Researcher: The target is a putative small heat shock protein from Euryarchaeota: MAALRVAPYVCAYSDENEENLHIEIELPGVDKKDITFKMQETSFSIDAARGDVRYVGTYAIGCPVDPDRAKATFRNGLLAVDVPYIQPAAEEVKQIPIAE

The starting design is a 125-residue nanobody: EVQLVESGGGVVQPGGSLRLSCAASGFTTRIKFMYWYRQAAGIERELIAYIFINGNTNYVDSVKGRFTISRDNSENTMYLQMNSLRAEDTGLYYCARGRRFIARGNRLYPIFDHWGQGTLVTVSS

In silico complex, binder last:
């Protein structure tokens, strides 16, 4: 049967020096092997199932992070992710494509 | 004590300019992210711009090219230069600081631990 889709409880904070973002996602009763966590510079998503419940969500991040340096741990039903903010390049300019 | 004080609001004609200031005092550490929000009547506050301590900036699309955020050498004072003002820019403008976030809907929202009282900008002919 289809699992009940539930948004997990998610909070985050910047560390004291505002160099890293710490994200916490509550996934009670989920096995680590059933967790899919994906991250981009300005978003992350979670998909984790247990029995008849499926925790799903996609979240925008206000300030860009570096997913290549993200570290995730899972313990006691809590997914914890630490990720550095991107240090902005001094001269990076992007041309935005104009869609038809 | 910790305070954020906005100033520089006023009444201006469409096409005009204003410069807002946010002075932060009472903080023991340098603030890395400072934010400008605005609120029109009957609408939730919206983020419009922020600035990182190294001077790098971000803007929402509705103000890009018209608004410029900057910060001075004290690193706890932030400015918003608003050019080409339109009637839709009318609202109460707040500066804010916070390091904690909570998920609501599809994004992380800052939980601000410090807000100013706001400065009113009115754009009318």
């Amino acid at each position: 049967m289809a699992a009940l889709r539930v948004a997990p409880y998610v909070c985050a904070y910047s560390d004291e020096n505002e160099e890293n973002l710490h994200i916490e996602i509550e996934l009670p009763g989920v096995d680590k092997k059933d967790i899919t966590f994906k991250m981009q510079e300005t978003s992350f998503s979670i998909d984790a199932a247990r029995g008849d419940v499926r925790y799903v969500g996609t979240y925008a991040i206000g300030c860009p992070v570096d997913p290549d340096r993200a570290k995730a741990t899972f313990r006691n039903g809590l997914l914890a992710v630490d990720v550095p903010y991107i240090q902005p390049a001094a001269e990076e300019v992007k041309q935005i494509p104009i869609a038809e | 004590e910790v305070q954020l004080v906005e100033s520089g609001g006023g009444v201006v004609q469409p096409g005009g300019s204003l410069r807002l200031s946010c002075a932060a005092s009472g903080f023991t550490t340098r603030i890395k992210f400072m934010y400008w929000y605005r609120q029109a009547a009957g609408i939730e506050r919206e983020l419009i711009a922020y600035i990182f301590i190294n001077g790098n900036t971000n803007y929402v699309d509705s103000v890009k090219g018209r608004f410029t955020i900057s910060r001075d050498n004290s690193e706890n004072t932030m400015y918003l230069q608003m050019n080409s003002l339109r009637a839709e820019d009318t609202g109460l403008y707040y500066c804010a600081r916070g390091r904690r976030f909570i998920a609501r809907g599809n994004r992380l929202y800052p939980i601000f631990d410090h807000w100013g009282q706001g400065t009113l900008v009115t754009v009318s002919s």

How does it sit on the target?

Modeller: The structures and binding effects here all come from computation, not from experimental measurement. Numbering runs sequentially along each chain, without an antibody scheme.

The binder's CDR3 pairs with the target backbone to backbone: Arg99, Phe101 and Ala103 hydrogen-bond to target strand residues Ser14, Ala12 and Val10, while Asn106 and Leu108 bond to target Ala60. In CDR1, Lys32 and Phe33 meet the target loop around Glu18. In CDR2, Tyr50 bonds to the backbone of target Gly62.

Researcher: Taking that as the running best, what does the binder mutation Phe33→Gln do?

Modeller: It is predicted to be tolerated, with no real change, so the starting design stays. Glutamine keeps the backbone hydrogen bond to target Glu18 and the contact with Cys63, but loses Tyr85. The aromatic ring appears dispensable here.

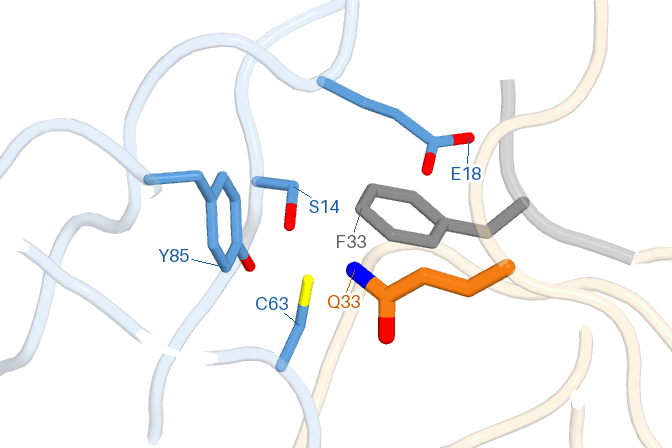
Phe33→Gln, with the old side chain gray, the new one orange, and target Ser14, Glu18, Cys63 and Tyr85 blue. In every panel, a dashed line is a polar contact in that particular model; the discussion ignores those that don't recur across predictions.

Researcher: What about Phe101→Ile with Arg107→Val?

Modeller: That mutant is predicted to be severely damaging and is dropped. Phe101 lies against target Ala12, Tyr13 and Leu21, and Arg107 against target Ala60; the mutant cannot be placed reliably. Isoleucine may cover that hydrophobic patch less well than a ring, though either mutation could be responsible.

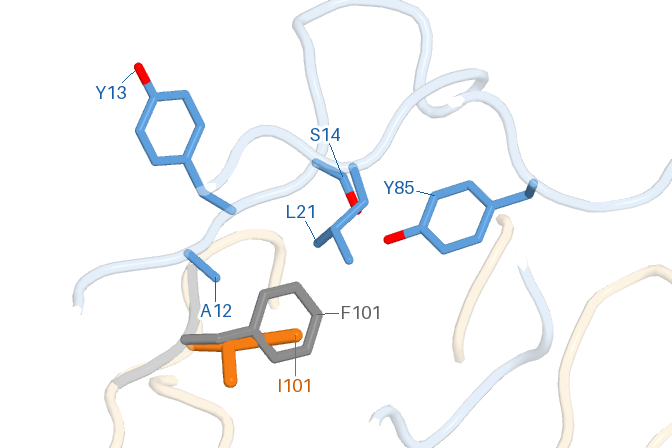
Phe101→Ile beside target Ala12, Tyr13 and Leu21.

Researcher: And Thr29→Phe with Phe52→Tyr?

Modeller: This pair is also predicted to be very damaging. Beforehand, Thr29 in CDR1 has no lasting contact and Phe52 in CDR2 only grazes target Glu18. Afterwards there is no dependable pose, and those sparse contacts do not explain the loss.

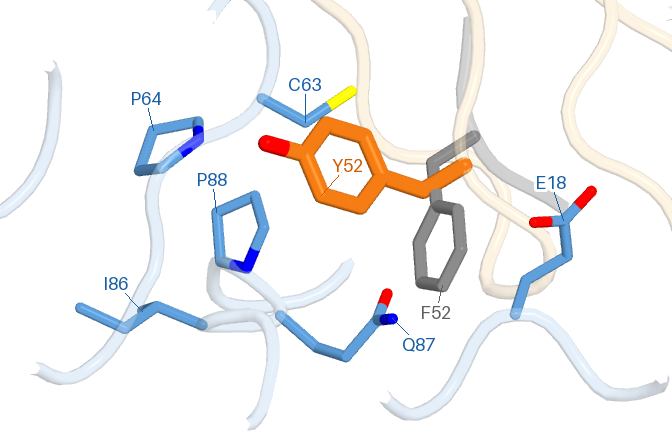
Phe52→Tyr beside target Glu18, Cys63 and Gln87.

Researcher: How do Lys32→Arg, Asn56→Ile and Phe101→Val fare together?

Modeller: They are predicted to be highly damaging, with the binder's placement left uncertain. Lys32 normally touches target Asn17 and Glu18 and forms a salt bridge with Glu19, whereas the binder's Asn56 has no steady partner. Removing the Phe101 ring is again a plausible cause, but it is not isolated.

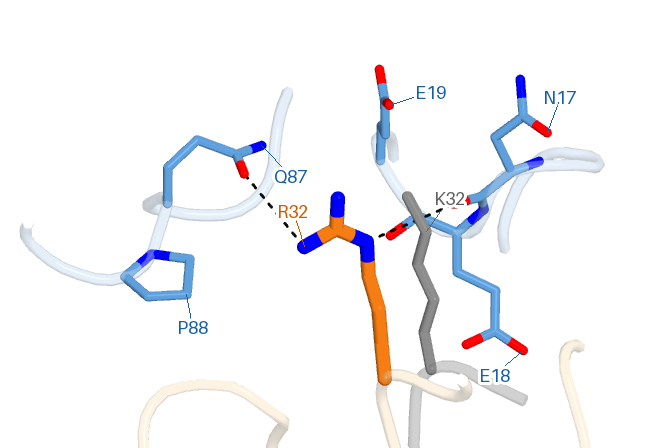
Lys32→Arg beside target Asn17, Glu18 and Glu19.

Researcher: What happens with Ile31→Leu and Arg97→Lys?

Modeller: The pair is predicted to be tolerated, without a gain, and is not kept. Either residue at binder position 31 just brushes target Glu18. Lys97 preserves arginine's salt bridge to that glutamate, suggesting that either positive side chain serves.

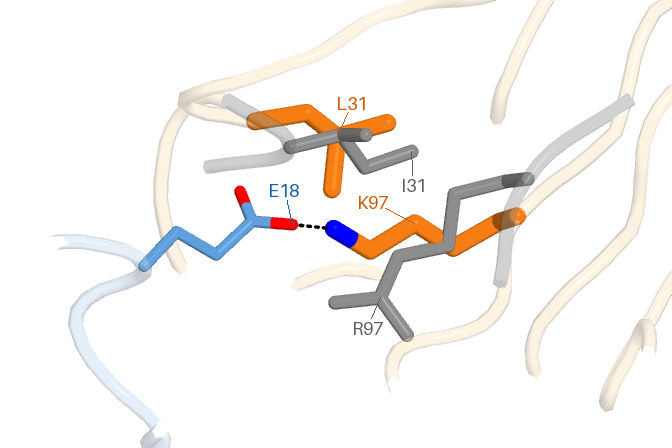
Arg97→Lys and Ile31→Leu beside target Glu18.

Researcher: And Ile31→Tyr, Tyr50→Arg and Asn106→Arg?

Modeller: Predicted to be damaging, so the starting design stays. It has a light touch from Ile31 on target Glu18, and hydrogen bonds from Tyr50 to target Gly62 and from Asn106 to target Ala60. The mutant has no trustworthy pose. Arginine may not reproduce tyrosine's bonding geometry, but the mutations cannot be separated.

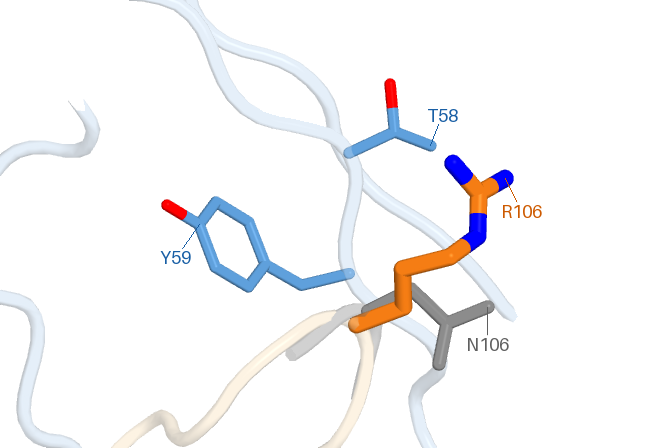
Asn106→Arg beside target Thr58 and Tyr59.

Researcher: What about Arg99→Asn with Leu108→Ile?

Modeller: A strongly damaging effect is predicted, with no clear pose. Arg99 reaches along target Ser14, Glu16 and Glu18, and Leu108 rests on target Phe44. Asparagine lacks the length and charge that suit this acidic loop, while isoleucine branches closer to the backbone than leucine. Either difference might matter.

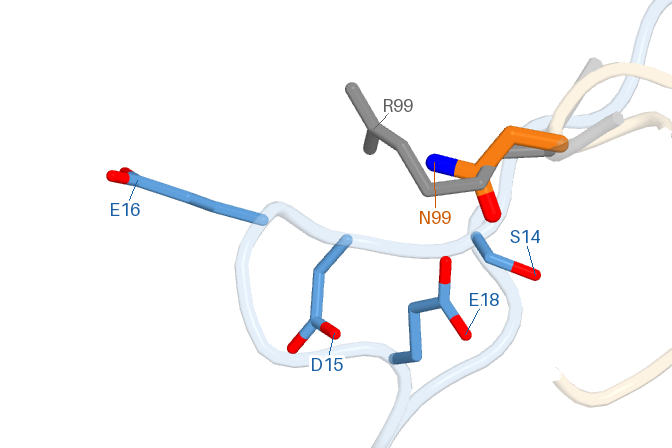
Arg99→Asn beside target Ser14, Asp15, Glu16 and Glu18.

Researcher: And Phe52→Tyr alone?

Modeller: It is predicted to be advantageous and becomes the running best. Where phenylalanine hardly reaches target Glu18, tyrosine hydrogen-bonds to that residue's backbone and to target Gln87, and settles against Cys63 and Tyr85. The added hydroxyl probably anchors the ring between these loops. The earlier loss with this mutation therefore points to the binder's Phe29, or to the combination.

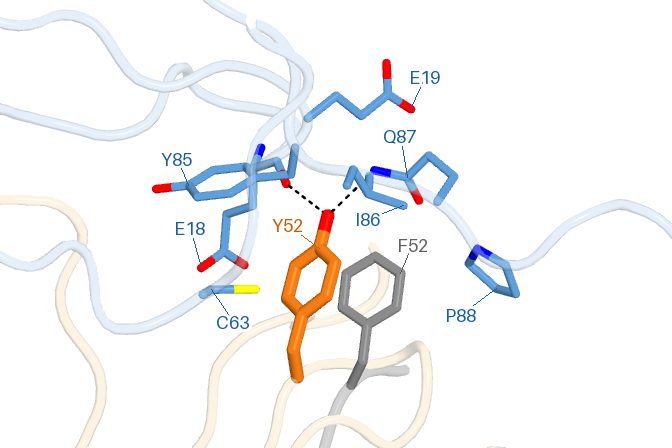
Phe52→Tyr among target Glu18, Cys63, Tyr85 and Gln87.

Researcher: With Tyr52 carried forward, what does Arg99→Tyr do?

Modeller: That single mutation is predicted to be severely damaging. Arg99 bonds to the backbone of target Ser14 and Asp15 and lies along Glu16 and Glu18; with tyrosine, no reliable pose emerges. This acidic stretch seems to prefer a flexible, positive side chain to a neutral ring.

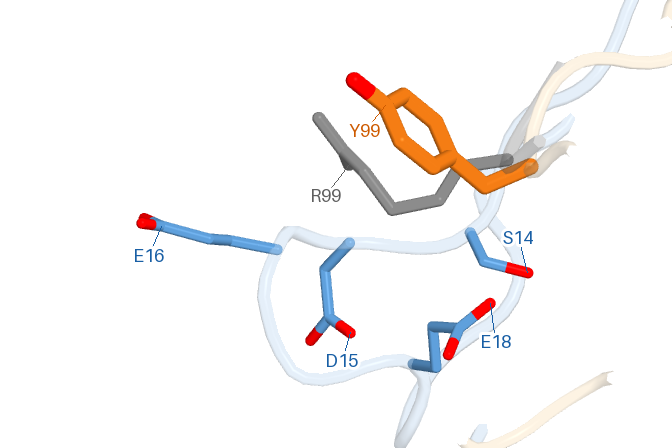
Arg99→Tyr beside target Ser14, Asp15, Glu16 and Glu18.

Researcher: How about Asn54→Phe, Arg99→Ile and Asn106→Tyr?

Modeller: Together they are predicted to be very damaging, and the pose is unresolved. In the running best, Asn54 bonds to the backbone of target Ile86 and touches Pro88, while the binder's Asn106 pairs with target Ala60. Taking Arg99 from the acidic loop could suffice, though the other mutations may contribute.

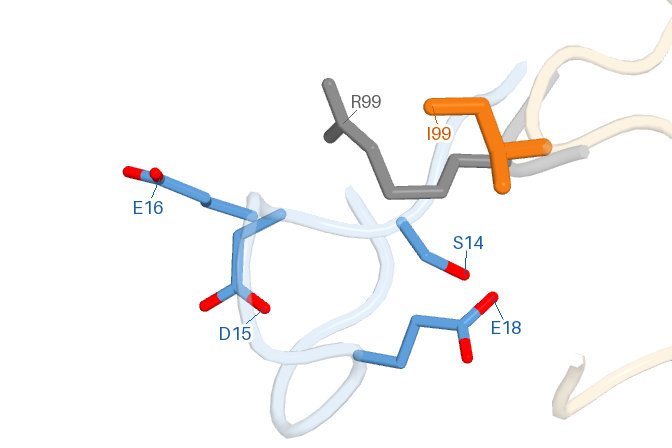
Arg99→Ile beside target Ser14, Asp15, Glu16 and Glu18.

Researcher: And Phe33→Pro with Asn106→Leu?

Modeller: This mutant is predicted to be highly damaging and cannot be positioned with confidence. Both original residues bond through their backbones, Phe33 to target Glu18 and Asn106 to target Ala60. Proline lacks an amide hydrogen and restricts loop shape, making it the likelier cause, although leucine is not excluded.

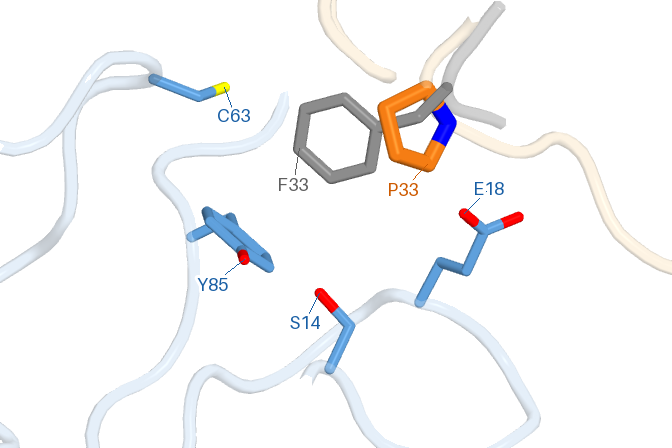
Phe33→Pro, laid onto the earlier design's pose, beside target Glu18, Cys63 and Tyr85.

Researcher: What about Phe33→Gln with Asn58→Gly?

Modeller: The pair is predicted to be advantageous, and both enter the running best. Gln33 keeps only the contact with target Cys63, and Gly58 gives up a faint touch on target Gly62. Nearby, Tyr52 gains contact with target Gly62, and Ile53 with target Pro88. Lys32 trades its links to target Asn17 and Glu19 for a bond to the Glu18 backbone. The loops may be settling differently, but since Gln33 alone is neutral in the starting design, neither mutation can take sole credit.

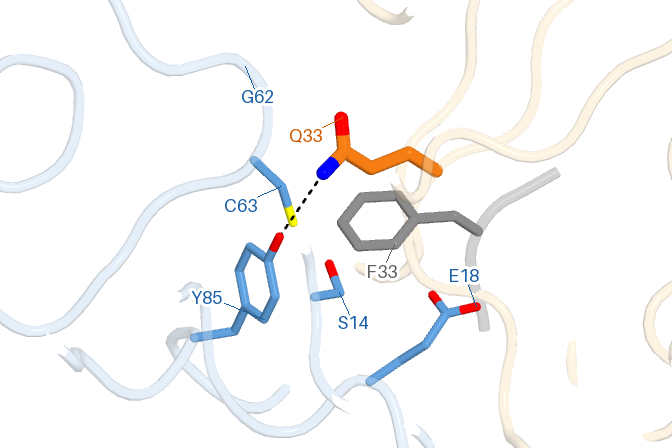
Phe33→Gln beside target Glu18, Gly62, Cys63 and Tyr85.

Researcher: From there, what do Ile53→Asn and Asn106→Val do?

Modeller: They are predicted to be tolerated, leaving the running best unchanged. Asn53 still meets target Pro88, and Val106 still pairs with target Ala60. That bond uses backbone atoms, which may explain why the side chain can vary.

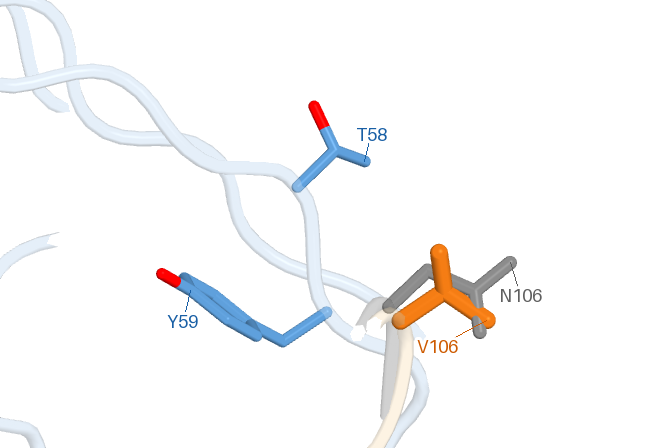
Asn106→Val beside target Thr58 and Tyr59.

Researcher: And Tyr52→Phe with Asn106→Gly?

Modeller: Also predicted to be tolerated, about level with the running best, and not kept. Gly106 retains the bond to target Ala60, though Arg107 loses its contact there and Arg99 loses target Asp15 and Glu18. Either ring at binder position 52 simply rests on target Gly62, so the hydroxyl seems less important in this background.

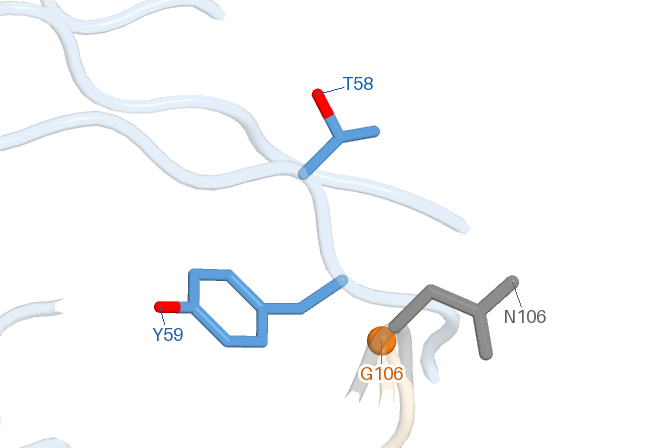
Asn106→Gly beside target Thr58 and Tyr59.

Researcher: How do Thr29→Ile, Arg99→Gly and Leu108→Asp fare?

Modeller: The combination is predicted to be severely damaging, without a credible pose. Thr29 only skims target Asn17, but glycine removes the arginine facing the acidic loop, and aspartate puts a charge where leucine meets target Phe44. Both are plausible costs whose shares are unknown.

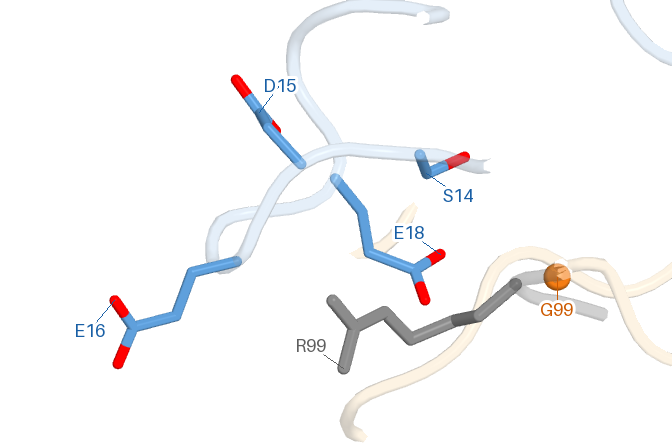
Arg99→Gly beside target Ser14, Asp15, Glu16 and Glu18.

Researcher: What about Arg30→Ser with Lys32→Arg?

Modeller: This mutant is predicted to be advantageous and takes over as the running best. Ser30 gives up a salt bridge to target Glu91 and only brushes Glu18. Arg32 keeps lysine's side-chain contacts with target Glu18 and Tyr85, but loses the bond from its own backbone. The binder's Thr29 and Arg97 gain bonds to the backbones of target Asn17 and Glu16, respectively, while its Arg99 and Arg107 shed some contacts. This mixed exchange does not clearly explain the gain.

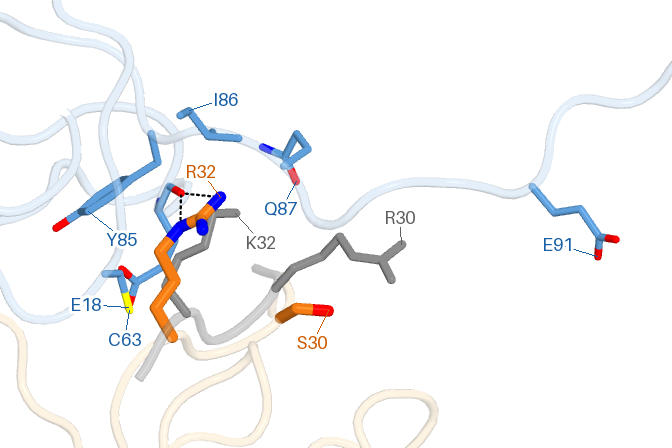
Lys32→Arg and Arg30→Ser beside target Glu18, Tyr85 and Glu91.

Researcher: And Ile53→Gly, Asn56→Thr and Tyr109→Glu?

Modeller: They are predicted to be advantageous, and all are carried forward. Thr56 rests against target Cys63, where asparagine has no steady contact. Binder position 53 shifts from grazing target Cys63 to grazing Glu18, and position 109 has no lasting contact either way. The backbones of Arg32 and Gln33 now bond to target Glu18, and Gln33 also bonds to target Ser14, while Thr29 and Arg32 lose some earlier contacts. A closer CDR2 fit may help, but no mutation is isolated.

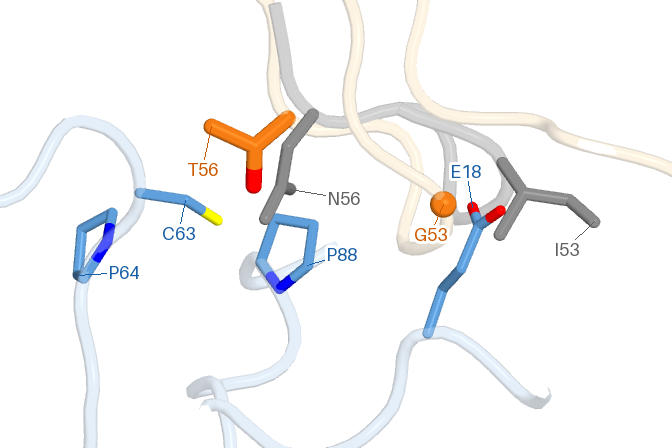
Asn56→Thr and Ile53→Gly, with the old binder laid onto the new pose, beside target Glu18, Cys63, Pro64 and Pro88.

Researcher: Which design is best overall?

Modeller: That last mutant, with this sequence: EVQLVESGGGVVQPGGSLRLSCAASGFTTSIRQMYWYRQAAGIERELIAYIYGNGTTGYVDSVKGRFTISRDNSENTMYLQMNSLRAEDTGLYYCARGRRFIARGNRLEPIFDHWGQGTLVTVSS

It carries Arg30→Ser, Lys32→Arg, Phe33→Gln, Phe52→Tyr, Ile53→Gly, Asn56→Thr, Asn58→Gly and Tyr109→Glu. Together they are predicted to be strongly advantageous over the start, with a confidently modelled interface.

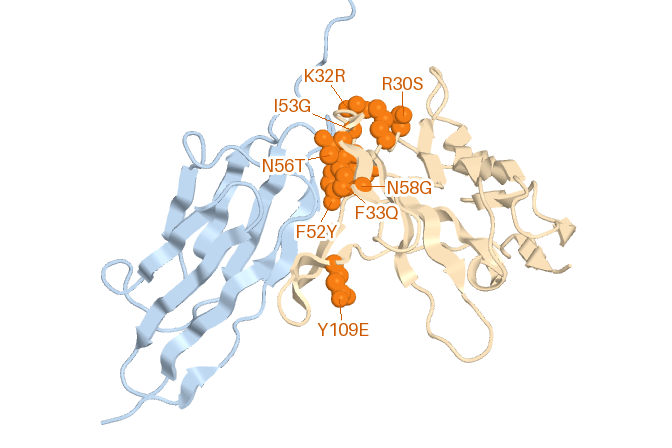
The final complex, with the target pale blue, the binder pale orange, and side chains that differ from the start as orange spheres.

Researcher: So what does this target want from a binder?

Modeller: The predictions favor a CDR3 whose backbone pairs with target Val10, Ala12, Ser14 and Ala60. The clearest side-chain preference is the binder's long, positive Arg99 against the acidic loop. They also favor keeping aromatic Phe101 on target Tyr13 and Leu21, and hydrophobic Leu108 on target Phe44, although that evidence comes from combined mutations. Binder position 106 accepts asparagine, valine or glycine.

In CDR2, they favor a ring at 52, with tyrosine helping in one background, near target Gly62, Cys63 and Tyr85. Around it, Tyr50 and Asn54 hydrogen-bond to the target backbone and Thr56 meets target Cys63. In CDR1, Arg32 and Gln33 offer backbone bonds to target Glu18.

They argue against replacing Arg99 and, less certainly, against small branched residues at binder position 101, a negative charge at 108, proline at 33 and phenylalanine at 29.